The target was a bacterial GNAT family N-acetyltransferase.

Target sequence: MHLRPAGPDDAPALARLSGEFGYSEEVAPLRERLFALLRQADQTLWLAEEDGEVLGWMNARINHQLESPPHAEITGLVVTAQRRSQGIGAALVAQAEHWARERGLGELRVRSRLERTLAHAFYRRQGYAELKSQRCFGKAL

Starting minibinder sequence: GNSDPSIEEVLELFVEFLEEKAKDLSDDTLDDIFFELFQAEDRGMFKNMRDVYEKIGKNAGLLSKKLMQEFKEAFKEKFGENEEFEEIFNKQ

Here is the predicted structure of the unmutated complex.
């Protein structure tokens, strides 16, 4: 298993992974979003691959703030359910950490749904500490 | 117990069980199990108790037969006999 940056030709494999979790497998809309992400300097998208098969992906970005230093944030993390391969999730998180360090950022955050022990056990094992809980409000426009 | 457990209660029991038995598992294996459980919950894959039992059983199947039996005993102690759990968990 090795990690590499995502490229434009990865849209079919990424669409297949979306289907594993009940999301659309339509390639064209995903390809459009992939191209948009790849053009952003403050974003990164990495894949885990083995024997030509994409096993997972990680998306991270830089959050710029007026009153605080910028920090990195993992915004997506997916590993195939079809294989139990050791350490894919942890390797993708470590890549996000490496990316953030290369950019001079002193902090990497991740948001997870408010789950008691389950969601936090993985990140605690990766060395993350709980910072805060937040509600997310939305409005359709 | 004698009541049907919630999804959250069963997942918490499994996580607590694994944390207590961590010395039998490599760090990599624990990381993989916790990630898989976290991802399944975050992605809405647990729609009913059957989904939970199947996911826990699959992950417990990566453990020894002894640990699988110990979790079955812990489940029965906390929640009582549960035919659906036994049917599904034993398939793994």
């Amino acid at each position: 298993m090795h990690l590499r940056p995502a490229g434009p030709d990865d849209a079919p494999a990424l669409a297949r992974l979306s289907g594993e979790f009940g999301y659309s497998e339509e390639v064209a809309p995903l390809r459009e979003r992939l191209f948009a992400l790849l053009r952003q300097a403050d974003q990164t998208l990495w894949l885990a691959e083995e024997d030509g098969e994409v096993l997972g992906w990680m998306n991270a970005r830089i959050n710029h703030q007026l009153e605080s230093p910028p920090h990195a944030e993992i915004t997506g993390l997916v590993v195939t359910a079809q294989r139990r391969s050791q350490g894919i999730g942890a390797a993708l998180v470590a890549q996000a950490e490496h990316w953030a360090r290369e950019r001079g950022l002193g902090e990497l955050r991740v948001r997870s749904r408010l789950e008691r022990t389950l969601a936090h056990a993985f990140y605690r094992r990766q060395g993350y500490a709980e910072l805060k809980s937040q509600r997310c409000f939305g409005k359709a426009l | 117990g004698n009541s049907d457990p919630s999804i959250e209660e069963v997942l918490e029991l499994f996580v607590e069980f694994l944390e207590e038995k961590a010395k039998d598992l490599s760090d990599d294996t624990l990381d993989d199990i916790f990630f898989e459980l976290f991802q399944a919950e975050d992605r809405g894959m647990f729609k009913n108790m059957r989904d939970v039992y199947e996911k826990i059983g699959k992950n417990a199947g990566l453990l020894s037969k002894k640990l699988m039996q110990e979790f079955k005993e812990a489940f029965k102690e906390k929640f009582g006999e549960n035919e659906e759990f036994e049917e599904i968990f034993n398939k793994q």

None of these binders was made or assayed; all structures and effects on binding are computed predictions.

The first variant changed the binder's F to K at position 35 and E to V at position 41. Versus the incumbent, here the starting design, it was predicted to be a far weaker binder. Both positions lay in the binder's second helix, where F35 had nestled among target L77, V79, G89 and F122, and E41 had touched target L118. The variant could not be placed reliably on the target. Putting a charge into a nonpolar pocket was the likeliest cause, although the changes were not separated.

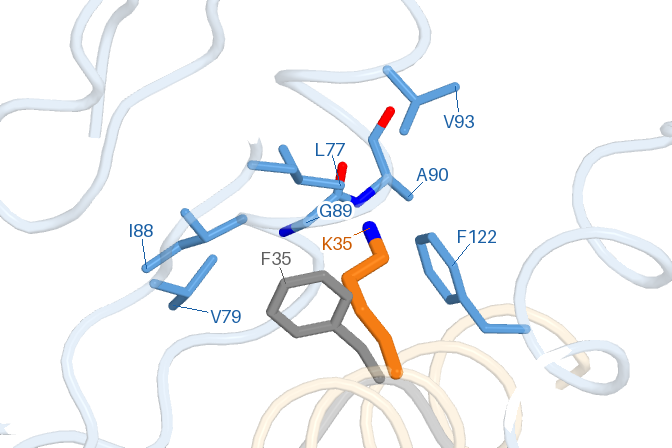
F to K at position 35, overlaid on the incumbent's pose, with the old side chain gray, the new one orange, and target residues including L77, V79 and F122 blue. The close-ups each come from a single predicted structure, whose polar contacts are dashed; the text counts only contacts that most of the models share.

Changing F to L at position 34 and M to F at position 45 had the predicted consequence of roughly preserved binding, and the incumbent stayed. The smaller leucine kept target A121 and F122 but lost R125, suggesting that this patch did not require a ring. In the loop after the second helix, F45 gave up methionine's contact with target F21.

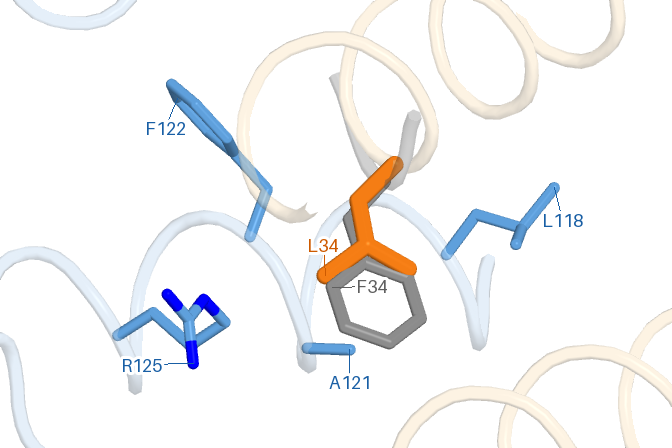
F to L at position 34, beside target L118, A121, F122 and R125.

For D to W at position 27, Q to V at position 39 and D to Q at position 42, predicted binding was far lower. No dependable complex emerged. Binder D27 had formed a salt bridge with target R125, while Q39 had rested against target F21 and V79 and hydrogen-bonded to the V79 backbone. D42 had lacked a regular partner. Tryptophan cannot form that bridge, nor valine's side chain that bond, so either loss could have mattered.

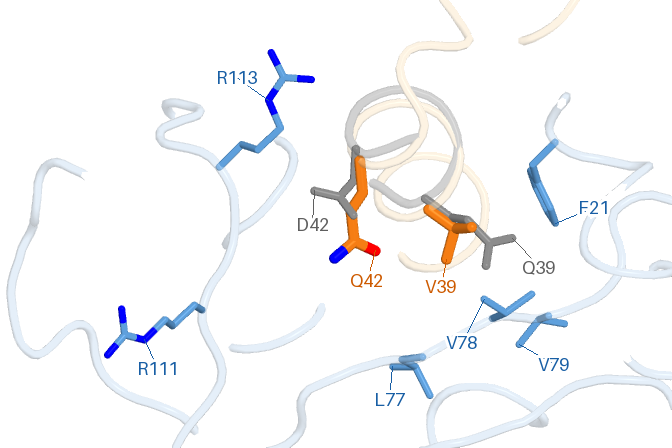
Q to V at position 39 and D to Q at position 42, overlaid on the incumbent's pose near target F21, V79 and R113.

The pairing of D to N at position 32 with R to H at position 43 was computed to be unfavorable. Binder N32 still hydrogen-bonded to the backbone of target G87 but no longer lay against Q86. Histidine, shorter than arginine, reached target F21 but not Y23. The thinner contact at either site may have been responsible.

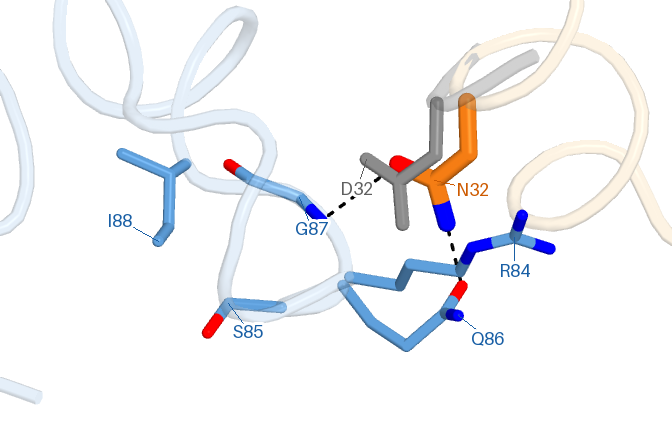
D to N at position 32, beside target R84, S85, Q86 and G87.

With D to N at position 28 and G to Q at position 61, the direction of predicted binding was upward, and this variant became the incumbent. Binder D28 had held no lasting contact, whereas N28 settled against target Q86 and G87, perhaps because a neutral amide approached that loop more easily. Elsewhere, binder D31 and D42 gained target A90 and R113, respectively. Position 61 stayed off the target, but replacing glycine could have steadied the third helix, so the credit remained unassigned.

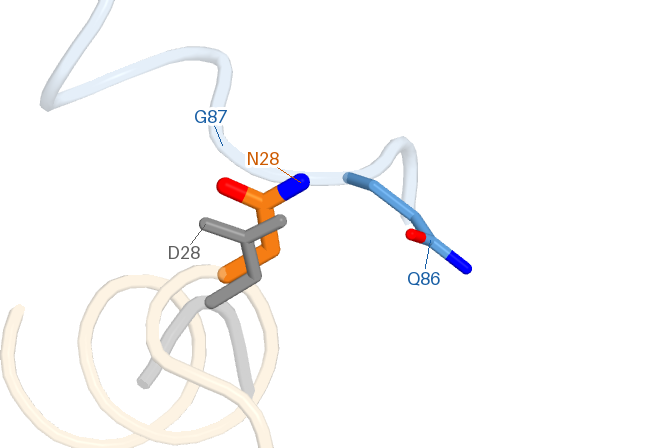
D to N at position 28, beside target Q86 and G87.

Per the model, binding moved neither clearly up nor down after L to E at position 30, D to Q at position 42 and N to W at position 59. Binder E30 added a salt bridge to target R125, while Q42 traded a bridge with target R113 for contact with F21 and a hydrogen bond to the L77 backbone. Position 59 was disengaged before and after. Gains and losses apparently balanced, and the incumbent stayed.

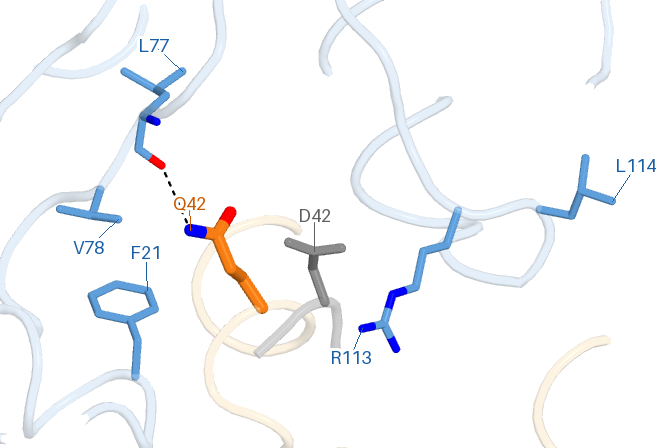
D to Q at position 42, near target F21, L77 and R113.

The variant with L to Y at position 11 and D to Q at position 31 was expected to bind more weakly than the incumbent. In the first helix, tyrosine touched target L118 as leucine had. Binder Q31 kept the hydrogen bond to target Q126 and lay against F122 and R125, but could not maintain aspartate's salt bridge with R125. The lost charge pair was a plausible cause, though tyrosine may have contributed.

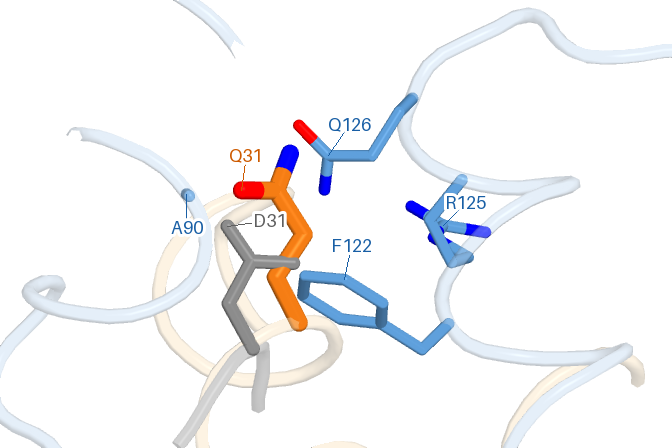
D to Q at position 31, among target A90, F122, R125 and Q126.

The modelled consequence of E to F at position 12, N to S at position 28 and Q to V at position 39 was greatly weakened binding. Binder E12 had touched target T117, N28 had met target Q86 and G87, and Q39 had bonded to the target's V79 backbone. The variant found no convincing placement. Its shared feature with an earlier steep decline, valine at 39, cast suspicion on the missing amide.

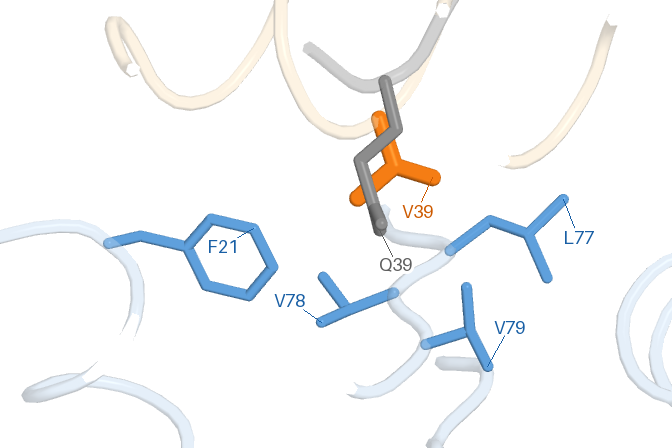
Q to V at position 39, near target F21, L77, V78 and V79.

For E to F at position 12, E to N at position 19 and Q to F at position 39, computed binding was much lower. The bound arrangement was again uncertain. Binder E19 had formed a salt bridge with target R124, which asparagine could not replace. A large nonpolar residue at 39 seemed no better a substitute for glutamine's hydrogen bond than a small one, although F12 had also recurred and could have shared the blame.

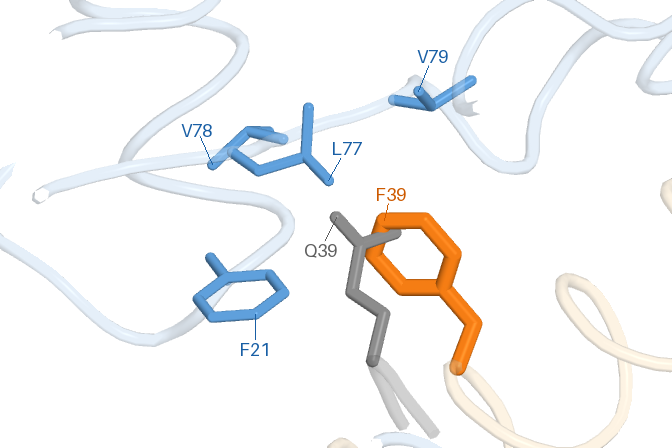
Q to F at position 39, near target F21, L77, V78 and V79.

Together, E to W at position 36, F to I at position 38 and E to A at position 41 had little predicted effect, leaving the incumbent in place. Binder I38 retained target Y123 but lost L118 and A119, and A41 touched target L114 instead of L118. W36 reached target A81 and R84 where glutamate had been idle in the incumbent, possibly offsetting the reduced packing.

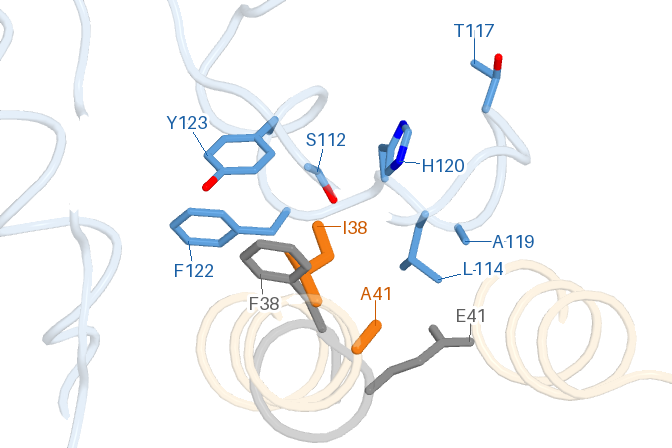
F to I at position 38 and E to A at position 41, near target L114, A119 and Y123.

After E to G at position 12, E to D at position 19 and E to D at position 36, predicted binding showed no clear direction, and the incumbent remained. Binder G12 only grazed target T117, and the shorter D19 lost the bridge to target R124. D36 formed a new one with target R83. These peripheral charge pairs appeared to be exchangeable.

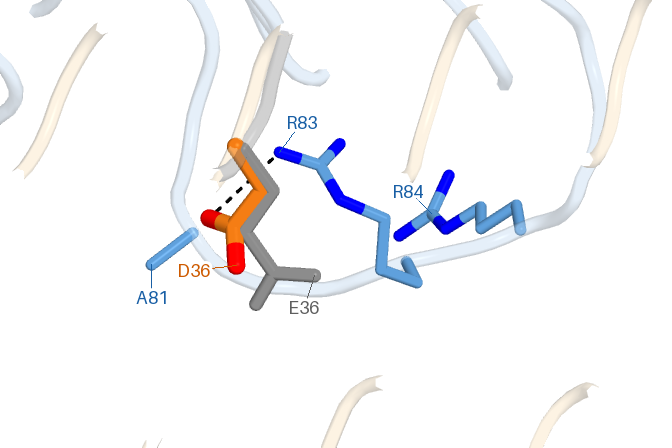
E to D at position 36, beside target A81, R83 and R84.

Per the model, L to F at position 11 and F to Y at position 75 moved binding downward. Binder F11 still touched target L118, and position 75, in the fourth helix, had no regular target contact in either form. Binder D42 lost a hydrogen bond to target R113, but V15 and F38 gained packing. The contacts did not clearly explain the decline.

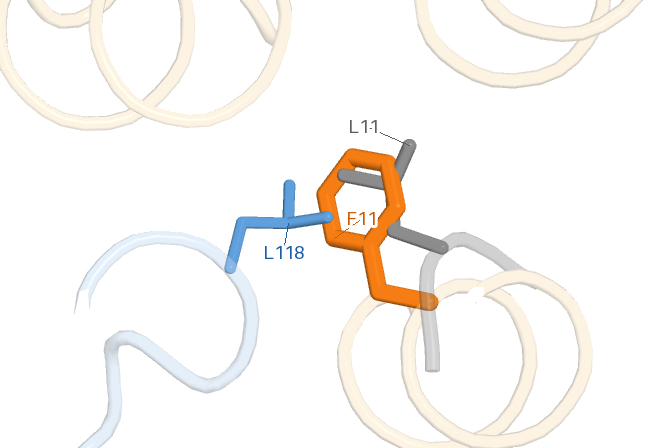
L to F at position 11, beside target L118.

Versus the incumbent, the variant with L to I at position 30 and E to D at position 41 was predicted to be about as good a binder, and was not adopted. Isoleucine lay against target R125 as leucine had. Binder D41 exchanged target L118 for a salt bridge with R116, a gain perhaps cancelled by the backbone hydrogen bonds lost at binder D27 and D42.

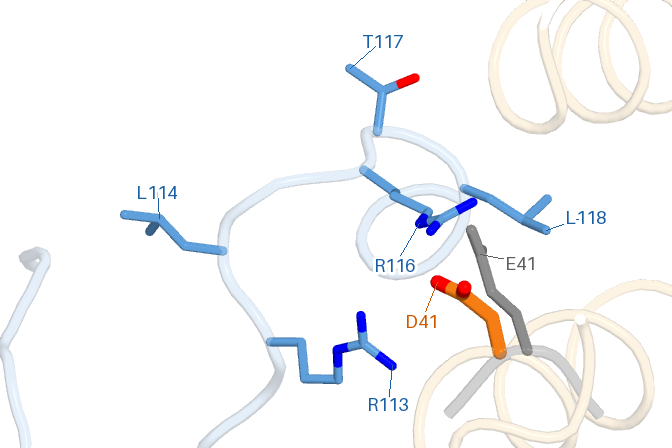
E to D at position 41, near target R113, R116 and L118.

The computed consequence of E to Q at position 8 and F to P at position 38 was severely weakened binding. Binder Q8 lost a salt bridge to target R116, while P38 kept target L118 and A119 but fell short of Y123. Proline lacks the backbone hydrogen that a helix needs and may have distorted the second helix, consistent with further contacts lost at binder D27 and E41.

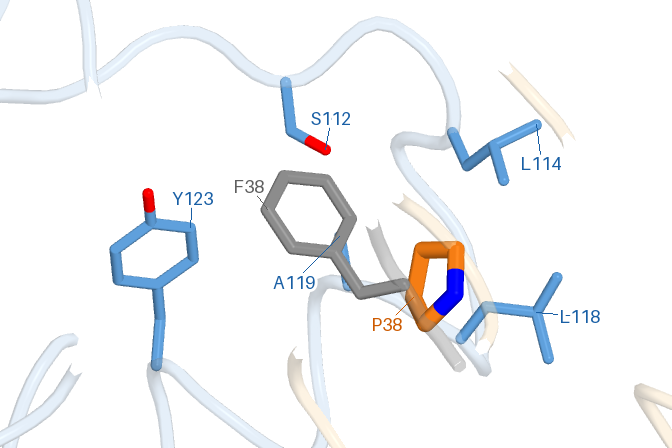
F to P at position 38, near target L118, A119 and Y123.

For D to V at position 31, F to W at position 35 and R to L at position 43, expected binding was far lower. No trustworthy pose remained to inspect. Valine could not reproduce the bonds from binder D31 to target R125 and Q126, and tryptophan may have overfilled the pocket at target L77, V79 and F122. The arginine that had lain across target F21 and Y23 was also gone.

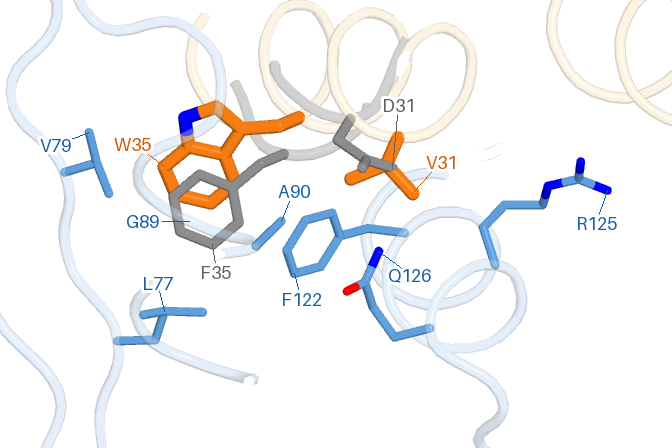
D to V at position 31 and F to W at position 35, overlaid on the incumbent's pose near target L77, V79, F122 and R125.

The combination of L to F at position 11, F to L at position 34 and F to M at position 38 was predicted to be favorable, and became the incumbent. Binder F11 and L34 kept their predecessors' partners. M38 held target L118, A119 and Y123 and added F122, suggesting that a flexible chain fitted this hollow better than a rigid ring. F11 and L34 had each appeared without improvement, but in different company, so methionine's role was not isolated.

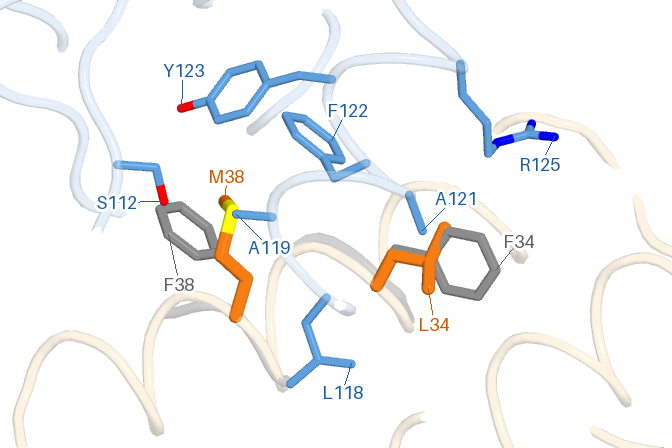
F to M at position 38 and F to L at position 34, against target L118, A121, F122 and Y123.

With L to I at position 30 and A to L at position 40, the predicted direction of binding was upward, and both changes were kept. Binder I30 still rested on target R125, while L40 just brushed target F21, which alanine had not engaged. Such modest contact explained little. I30 had earlier appeared in a neutral variant, so L40 or the combination may have helped by subtly reseating the helix.

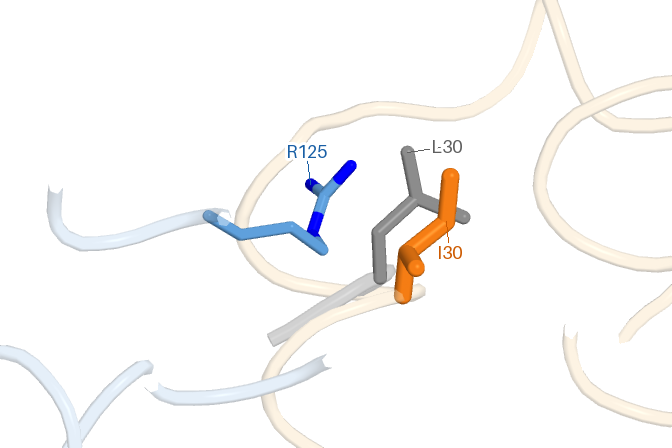
L to I at position 30, beside target R125.

That variant was the best overall, predicted to bind far better than the start. It carried F11, N28, I30, L34, M38, L40 and Q61.

Final sequence: GNSDPSIEEVFELFVEFLEEKAKDLSDNTIDDILFELMQLEDRGMFKNMRDVYEKIGKNAQLLSKKLMQEFKEAFKEKFGENEEFEEIFNKQ

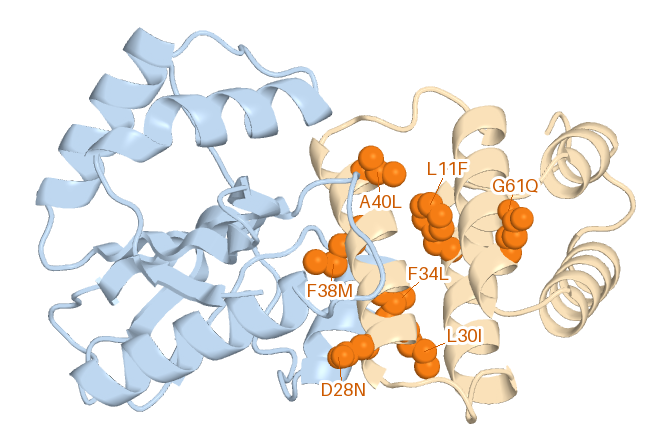
The final complex, with the target pale blue, the binder pale orange and side chains that differ from the start as orange spheres.

The predictions favored a binder whose second helix carried the interface through a nonpolar core. This comprised phenylalanine at 35 against target L77, V79, G89 and F122, leucine at 34 against target A121 and F122, and a pliable hydrophobic residue at 38 reaching target Y123. Binder F11, V15 and L37 covered target L118.

Around that core they favored polar anchors: glutamine at 39 for the target's V79 backbone, aspartate at 32 for the backbone of target Q86 and G87, and acids at 27 and 31 for target R125. A long arginine at 43 spanned target F21 and Y23. Binder positions 30, 36 and 41 appeared more permissive.

The predictions disfavored variants with charge or extra bulk at 35, nonpolar residues at 39, proline at 38, or no acid at 31. Because every variant combined changes, each of these preferences remained an inference.